# Editing a nanobody against BEN domain-containing protein 5-like

The target was BEN domain-containing protein 5-like, from Rhipicephalinae.

Target sequence, possibly a single domain of the protein: MAPHSGPSKDSLFVKDLLLGIWPKDQLKNRSLQGKRCPRFPDRPAKAPLTPWKVEVMRDCYRRRLQRQGIPETLMPAALKQLNHFVVEKLADLERLAKR

Starting nanobody, numbered sequentially along the chain: EVQLQASGGGLVQAGGSLRLSCAASGRTNRIAVMAWFRQAPGKEREFVTAIDKIIESTSYTDSVKGRFTISRDNAKNTVYLEMNSLKPEDTAVYYCATGRQLIDPGEYRPSNFDYWGQGTQVTVSS

Backbone model:
Amino acid sequence: MAPHSGPSKDSLFVKDLLLGIWPKDQLKNRSLQGKRCPRFPDRPAKAPLTPWKVEVMRDCYRRRLQRQGIPETLMPAALKQLNHFVVEKLADLERLAKR
Amino acid sequence: EVQLQASGGGLVQAGGSLRLSCAASGRTNRIAVMAWFRQAPGKEREFVTAIDKIIESTSYTDSVKGRFTISRDNAKNTVYLEMNSLKPEDTAVYYCATGRQLIDPGEYRPSNFDYWGQGTQVTVSS
């Protein structure tokens, strides 16, 4: 993957990584973990992203953070940011698909 | 938008060695996988080896394991294929290819690759 360093570039890196692992059409109507949205509990849960590919994505992001020098003690918190970027990208794709 | 230039082919006696190179140019930041395929006369293009940038792993078809090694030079956007202990059945045109997406294990088929080089002839004489 291309080098995107720095906090604002973490989001771009993750969004590129997502599209490198899944074709765009396989990201439609999907969620990271397949859990119901707490804001809309009456809606059916979306199918989760393929679990082994999610682990590939997490491993790739972990290696990026390690190359940036993130201490292992901070790694769990830094990895939680991955989830936010993925959820944001999936929501963006949903909005673009309704146009 | 990726251009691939394969080189290093030639004529070699059985048991010999060759090193192929594949230089990538253009939009190389989206390359997820680089691979070598080969096509012998009268046969379909077949998978030889790949290097995955996302998983950071290599794969080889069974007939070349232990004899061929794929490697990558990130600074030059170049992939190499070191071929040792060459056999006449390795005679083929060798093609490099790139893909923009992760390919599932065992699915290194030509249709899963987006950009292709022109090929370089490898001929192994008895």

Every structure here, and every gain, loss or tie in binding, was computed rather than measured.

## Trial 1: Ala32Val/Arg100Glu

After Ala32Val/Arg100Glu, predicted affinity for the target improved. In the binder's CDR1, Ala32 had made no consistent contact, while the larger Val32 just reached target Gly20. In CDR3, Arg100 had grazed that same glycine, and Glu100 brushed both it and target Leu19.

Such light contacts explained little, and neither edit could take the credit alone. Both were kept in the template, the design on which the next edits were made.

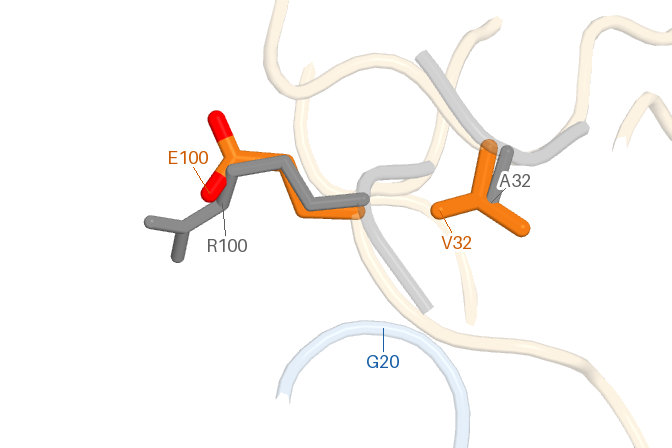
Ala32Val/Arg100Glu near target Gly20, with old side chains in gray, new ones in orange and target residues in blue. In every panel, a dashed line is a polar contact in that particular model; the text follows the consensus of the predictions, so the two can differ.

## Trial 2: Ile54Arg

Ile54Arg brought a large loss in modelled complex formation. In CDR2, Ile54 had nestled against target Leu17, Gly20, Ile21 and Cys60, with a backbone hydrogen bond to Arg63. With arginine there, the binder could not be placed reliably on the target. A long, charged side chain probably suited this nonpolar patch poorly.

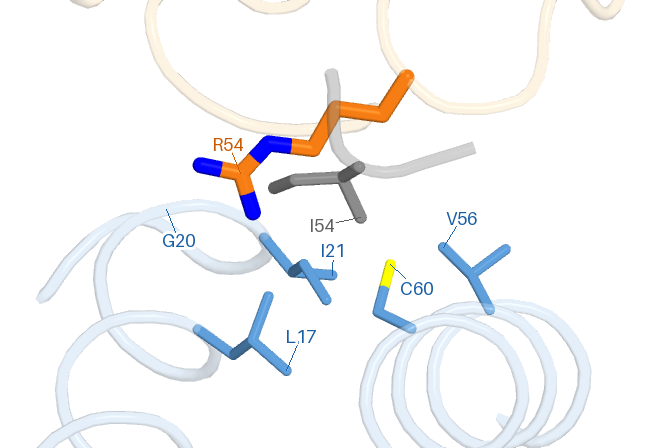
Ile54Arg with target Leu17, Gly20, Ile21, Val56 and Cys60.

## Trial 3: Ile54Val

Between Ile54Val and the template, predicted binding strongly favored the template. Valine keeps isoleucine's branching and greasy character and is just one carbon smaller, yet no dependable binding arrangement emerged. That carbon may have been needed to fill the space among target Leu17, Gly20, Ile21 and Cys60.

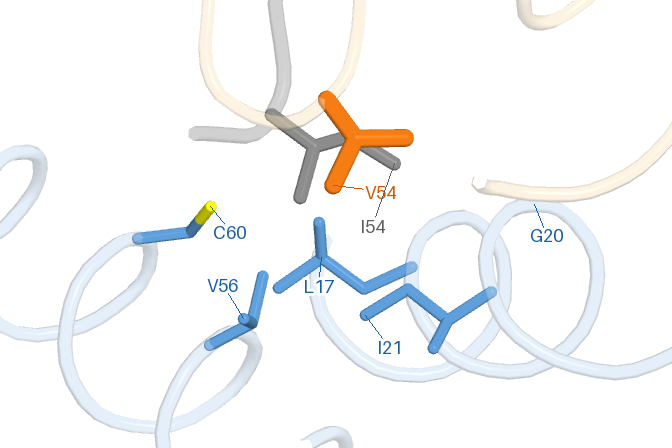
Ile54Val beside target Leu17, Gly20, Ile21, Val56 and Cys60.

## Trial 4: Ile54Glu/Glu100Arg

For this binder, Ile54Glu/Glu100Arg severely hindered predicted binding, and its position on the target became uncertain. The edits put a charge where Ile54 had met the nonpolar patch and restored the original arginine in CDR3. Glu54 was the likelier cause, since burying a carboxylate is costly and the starting design had docked with Arg100, but this trial did not separate the two.

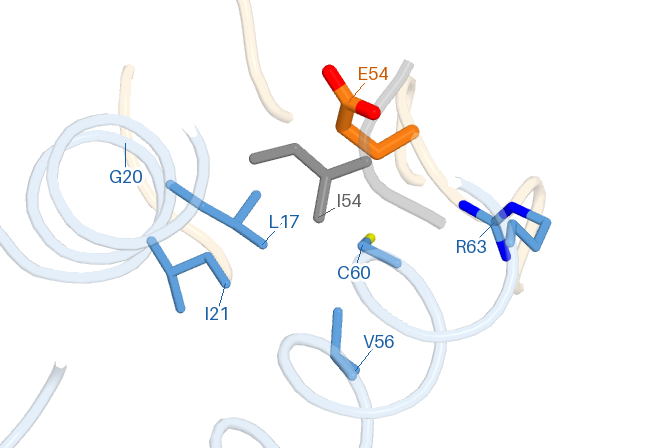
Ile54Glu with target Leu17, Gly20, Ile21, Val56, Cys60 and Arg63.

## Trial 5: Glu56Trp/Leu102Thr

After Glu56Trp/Leu102Thr, computed affinity fell sharply. In CDR2, Glu56 had formed salt bridges with target Arg63 and Arg67. In CDR3, Leu102 had rested against target Ile21 and Trp52, its backbone hydrogen-bonded to that of Gly20.

The variant gave no trustworthy complex. Tryptophan cannot form salt bridges, and threonine offers less nonpolar surface than leucine, so either edit could have been responsible.

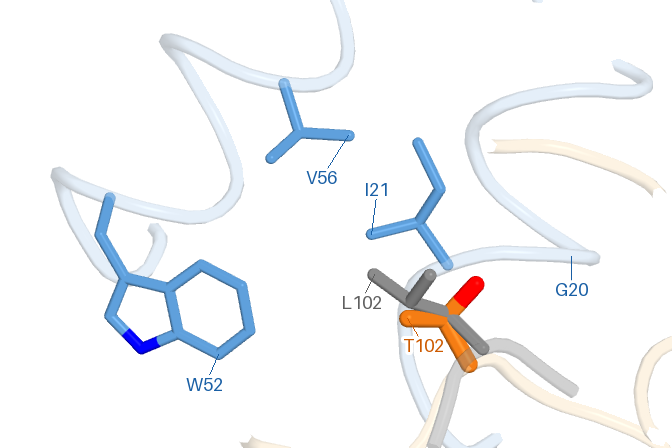
Leu102Thr with target Gly20, Ile21, Trp52 and Val56.

## Trial 6: Asp104Glu

Asp104Glu produced a gain in modelled complex formation. In CDR3, Asp104 had leaned on target Trp52 and formed a salt bridge with Lys53. Glu104 kept the tryptophan contact but lost the salt bridge, while binder Val32 settled more firmly against target Gly20.

The longer side chain may have let the binder seat itself better, though the contacts did not fully explain the gain. Glu104 joined the template.

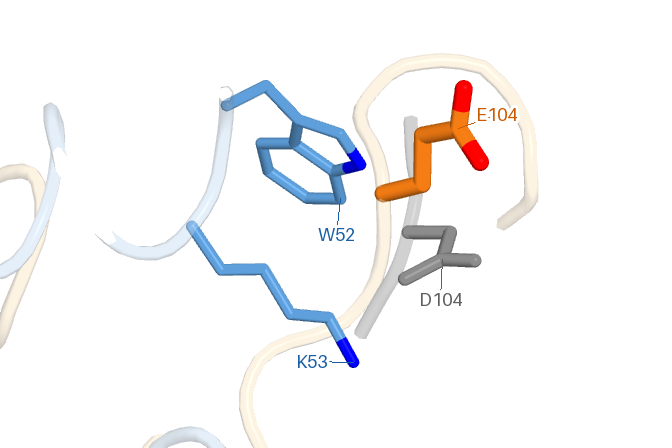
Asp104Glu beside target Trp52 and Lys53.

## Trial 7: Ile54Val

When Ile54Val was compared with the updated template, the template held a large advantage in predicted binding. Binder Ile54 had still occupied the patch formed by target Leu17, Gly20, Ile21 and Cys60, and shortening it again left the docking unresolved. Glu104 evidently could not compensate for the smaller side chain.

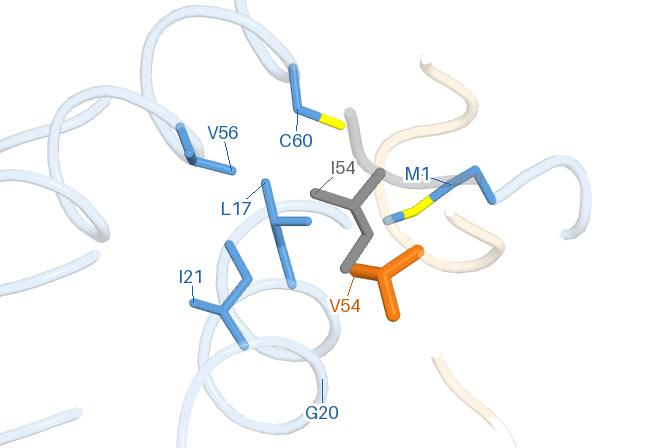
Ile54Val with target Met1, Leu17, Gly20, Ile21, Val56 and Cys60.

## Trial 8: Ile54Leu/Leu102Arg

Ile54Leu/Leu102Arg was predicted to hinder binding greatly, and no reliable complex was found. Leucine kept the size of binder Ile54 but moved its branch point. Arginine brought a charge to where binder Leu102 had lain against target Ile21, Trp52 and Val56. Both nonpolar contacts were altered at once, so the damage could have come from shape, charge or both.

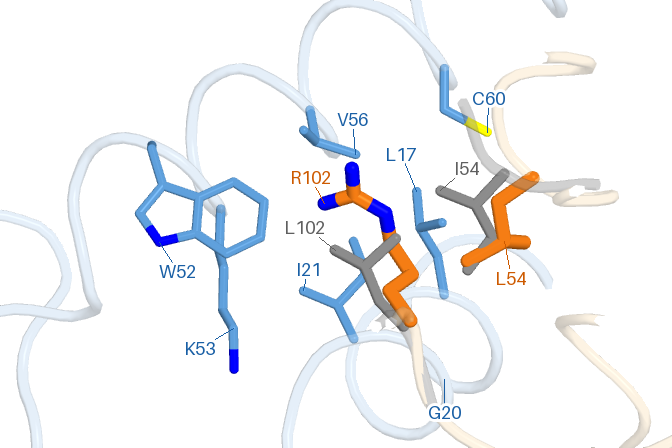
Ile54Leu/Leu102Arg overlaid on the template's pose, with target Leu17, Gly20, Ile21, Trp52, Lys53, Val56 and Cys60.

## Trial 9: Glu56Pro/Glu104Met

Expected affinity after Glu56Pro/Glu104Met was much reduced, with no clear placement for the binder. Proline removed the carboxylate that had paired with target Arg63 and Arg67, and may also have strained CDR2. Methionine replaced the acid beside target Trp52. Losing negative charge near basic target residues was a plausible cause, but neither edit was tested alone.

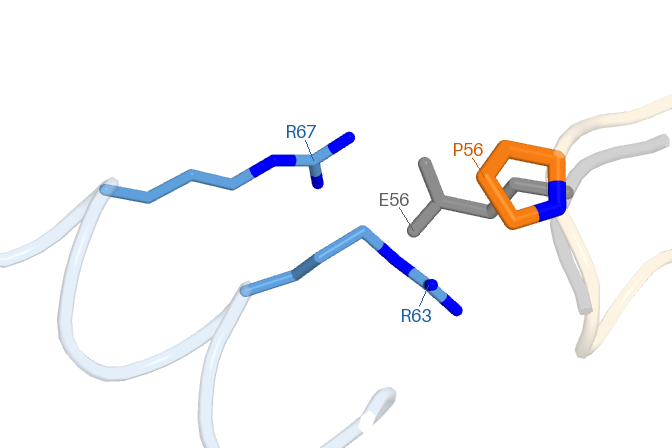
Glu56Pro with target Arg63 and Arg67.

## Trial 10: Glu104Val

Glu104Val led to a large loss in computed complex formation. Valine still sat against target Trp52, as glutamate had, so the contacts did not account for the result. Since aspartate and glutamate had both served here, negative charge near target Lys53 may have mattered even without a steady salt bridge. Valine's branching might also have suited the loop poorly.

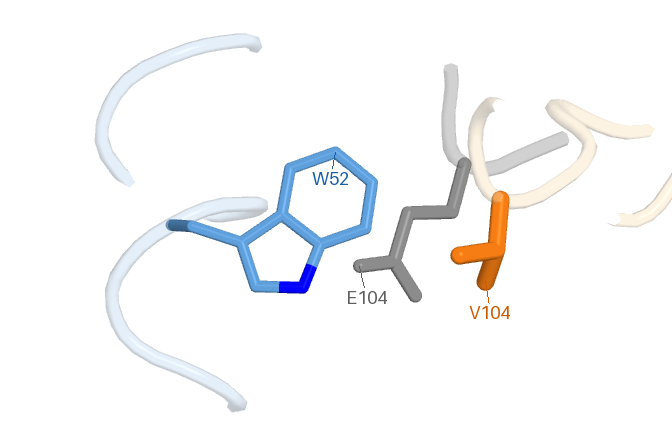
Glu104Val beside target Trp52.

## Trial 11: Ile54Val/Leu102Phe

Against the template, Ile54Val/Leu102Phe fell far behind in predicted binding and had no convincing docked arrangement. It shortened the side chain facing target Leu17 and Cys60, and put an aromatic ring where leucine had met target Ile21, Trp52 and Val56. Ile54Val alone had already caused a large drop, so this trial said little about phenylalanine.

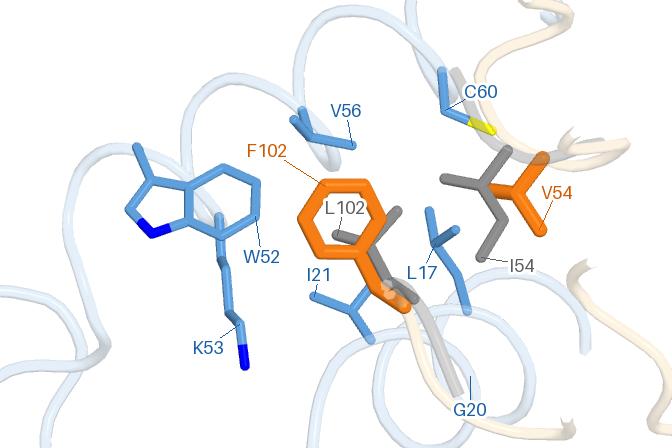
Ile54Val/Leu102Phe overlaid on the template's pose, with target Leu17, Gly20, Ile21, Trp52, Lys53, Val56 and Cys60.

## Trial 12: Leu102Tyr

For this binder, Leu102Tyr badly hindered modelled binding. Leucine had fitted against target Ile21, Trp52 and Val56, whereas the tyrosine variant could not be positioned with any certainty. A neighboring tryptophan does not guarantee room for aromatic stacking. The rigid ring and its hydroxyl may have crowded the site, disturbing the backbone hydrogen bond to target Gly20.

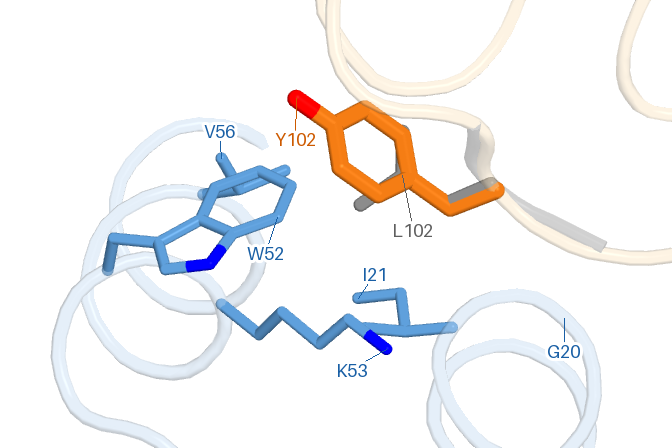
Leu102Tyr overlaid on the template's pose, with target Gly20, Ile21, Trp52, Lys53 and Val56.

## Trial 13: Val32Ala/Ile55Leu

After Val32Ala/Ile55Leu, predicted affinity dropped steeply. Binder Ala32 gave up valine's contact with target Gly20. In CDR2, Leu55 still met target Val56 as isoleucine had, but neighboring Ile54 lost its contact with target Cys60. The pair appeared to loosen the fit around the nonpolar patch, though each edit's share remained unknown.

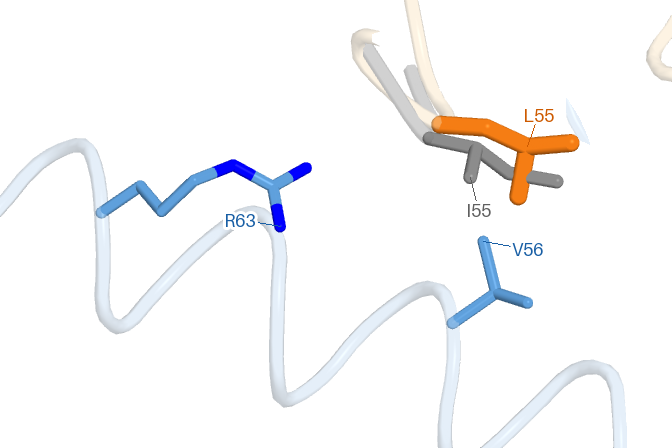
Ile55Leu with target Val56 and Arg63.

## Trial 14: Ile55Pro

The consequence of Ile55Pro for modelled complex formation was a large loss. Proline kept the contact with target Val56, and binder Glu56 even gained a backbone hydrogen bond to target Arg63. However, binder Val32 lost its packing against target Gly20, as did binder Ile54 against target Leu17 and Cys60. Proline's restricted backbone probably reshaped CDR2, costing more than the new bond returned.

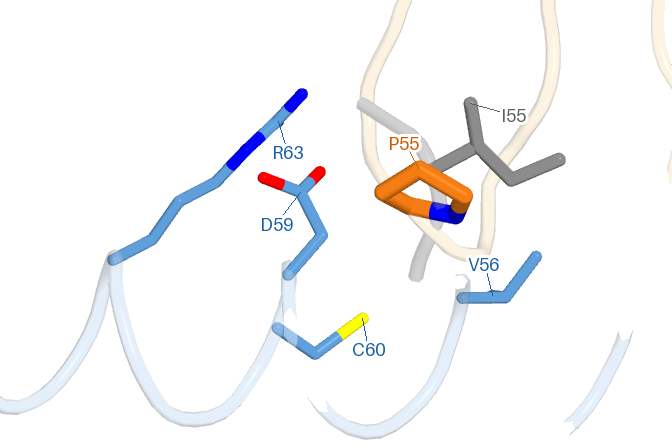
Ile55Pro with target Val56, Asp59, Cys60 and Arg63.

## Trial 15: Gln101Asn

Between Gln101Asn and the template, the predicted binding advantage went to the variant. In CDR3, Gln101 had hydrogen-bonded to the backbone of target Leu19 and rested against Pro23. Asn101 kept both interactions and added a hydrogen bond to the backbone of target Trp22.

The shorter side chain seemingly positioned its amide better where the target's helix gave way to a loop. Asn101 was carried forward.

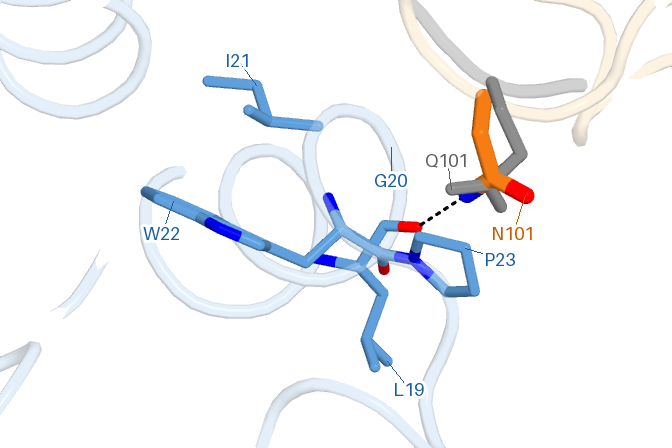
Gln101Asn with target Leu19, Gly20, Ile21, Trp22 and Pro23.

## Trial 16: Ile55Thr

For this binder, Ile55Thr was roughly neutral in predicted binding. Isoleucine had pressed against target Val56, while threonine only skimmed Val56 and Arg63, so close packing here appeared dispensable. Threonine shares isoleucine's branch next to the backbone, which leucine and proline lack, and this may have preserved the loop's shape. The template kept Ile55.

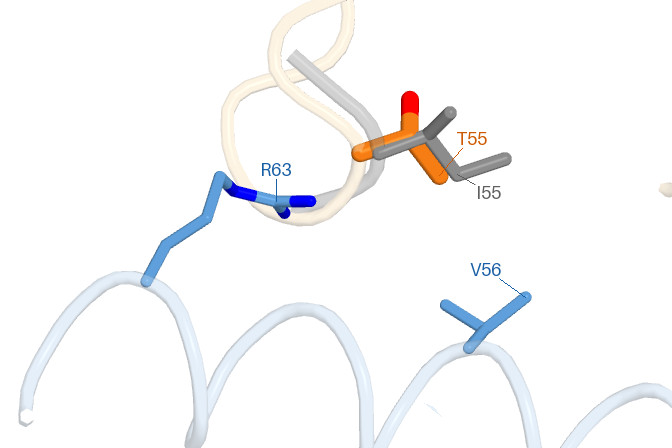
Ile55Thr with target Val56 and Arg63.

## The final design

The best design carried Ala32Val/Arg100Glu/Gln101Asn/Asp104Glu. Its predicted binding was far better than that of the starting nanobody, and its interface was modelled with moderate confidence.

Final sequence: EVQLQASGGGLVQAGGSLRLSCAASGRTNRIVVMAWFRQAPGKEREFVTAIDKIIESTSYTDSVKGRFTISRDNAKNTVYLEMNSLKPEDTAVYYCATGENLIEPGEYRPSNFDYWGQGTQVTVSS

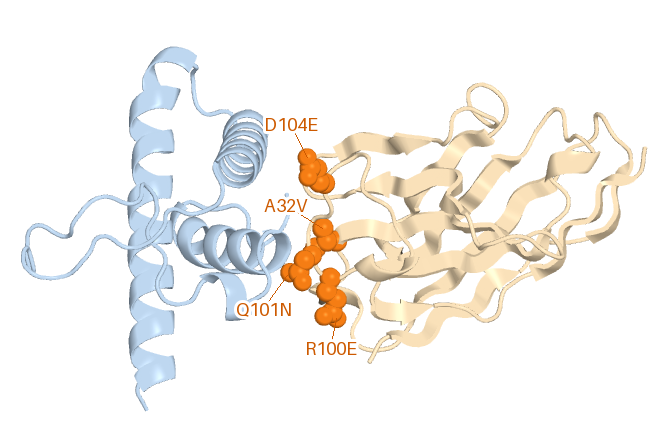
The whole final complex, with the target in pale blue, the binder in pale orange and side chains that differ from the start as orange spheres.

## What this target wants from a binder

The predictions favored closely fitted aliphatic side chains at the heart of the interface: binder Ile54 against target Leu17, Gly20, Ile21 and Cys60, and binder Leu102 against target Ile21, Trp52 and Val56. Binder Val32 added packing at target Gly20, although it was never tested alone, and neither was Glu100. Position 55 accepted either isoleucine or threonine, both branched next to the backbone.

Around that core, the models favored a short amide, binder Asn101, for the backbone of target Leu19 and Trp22. They also preferred glutamate at binder position 104, beside target Trp52. Binder Glu56 paired with target Arg63 and Arg67 and looked worth keeping, though it was only replaced alongside other edits.

The predictions argued against shortening or charging binder Ile54, and against proline at 55, tyrosine at 102 or valine at 104. Chemical similarity was a poor guide by itself, as a difference of one carbon improved predicted binding at positions 101 and 104 but sharply reduced it at 54.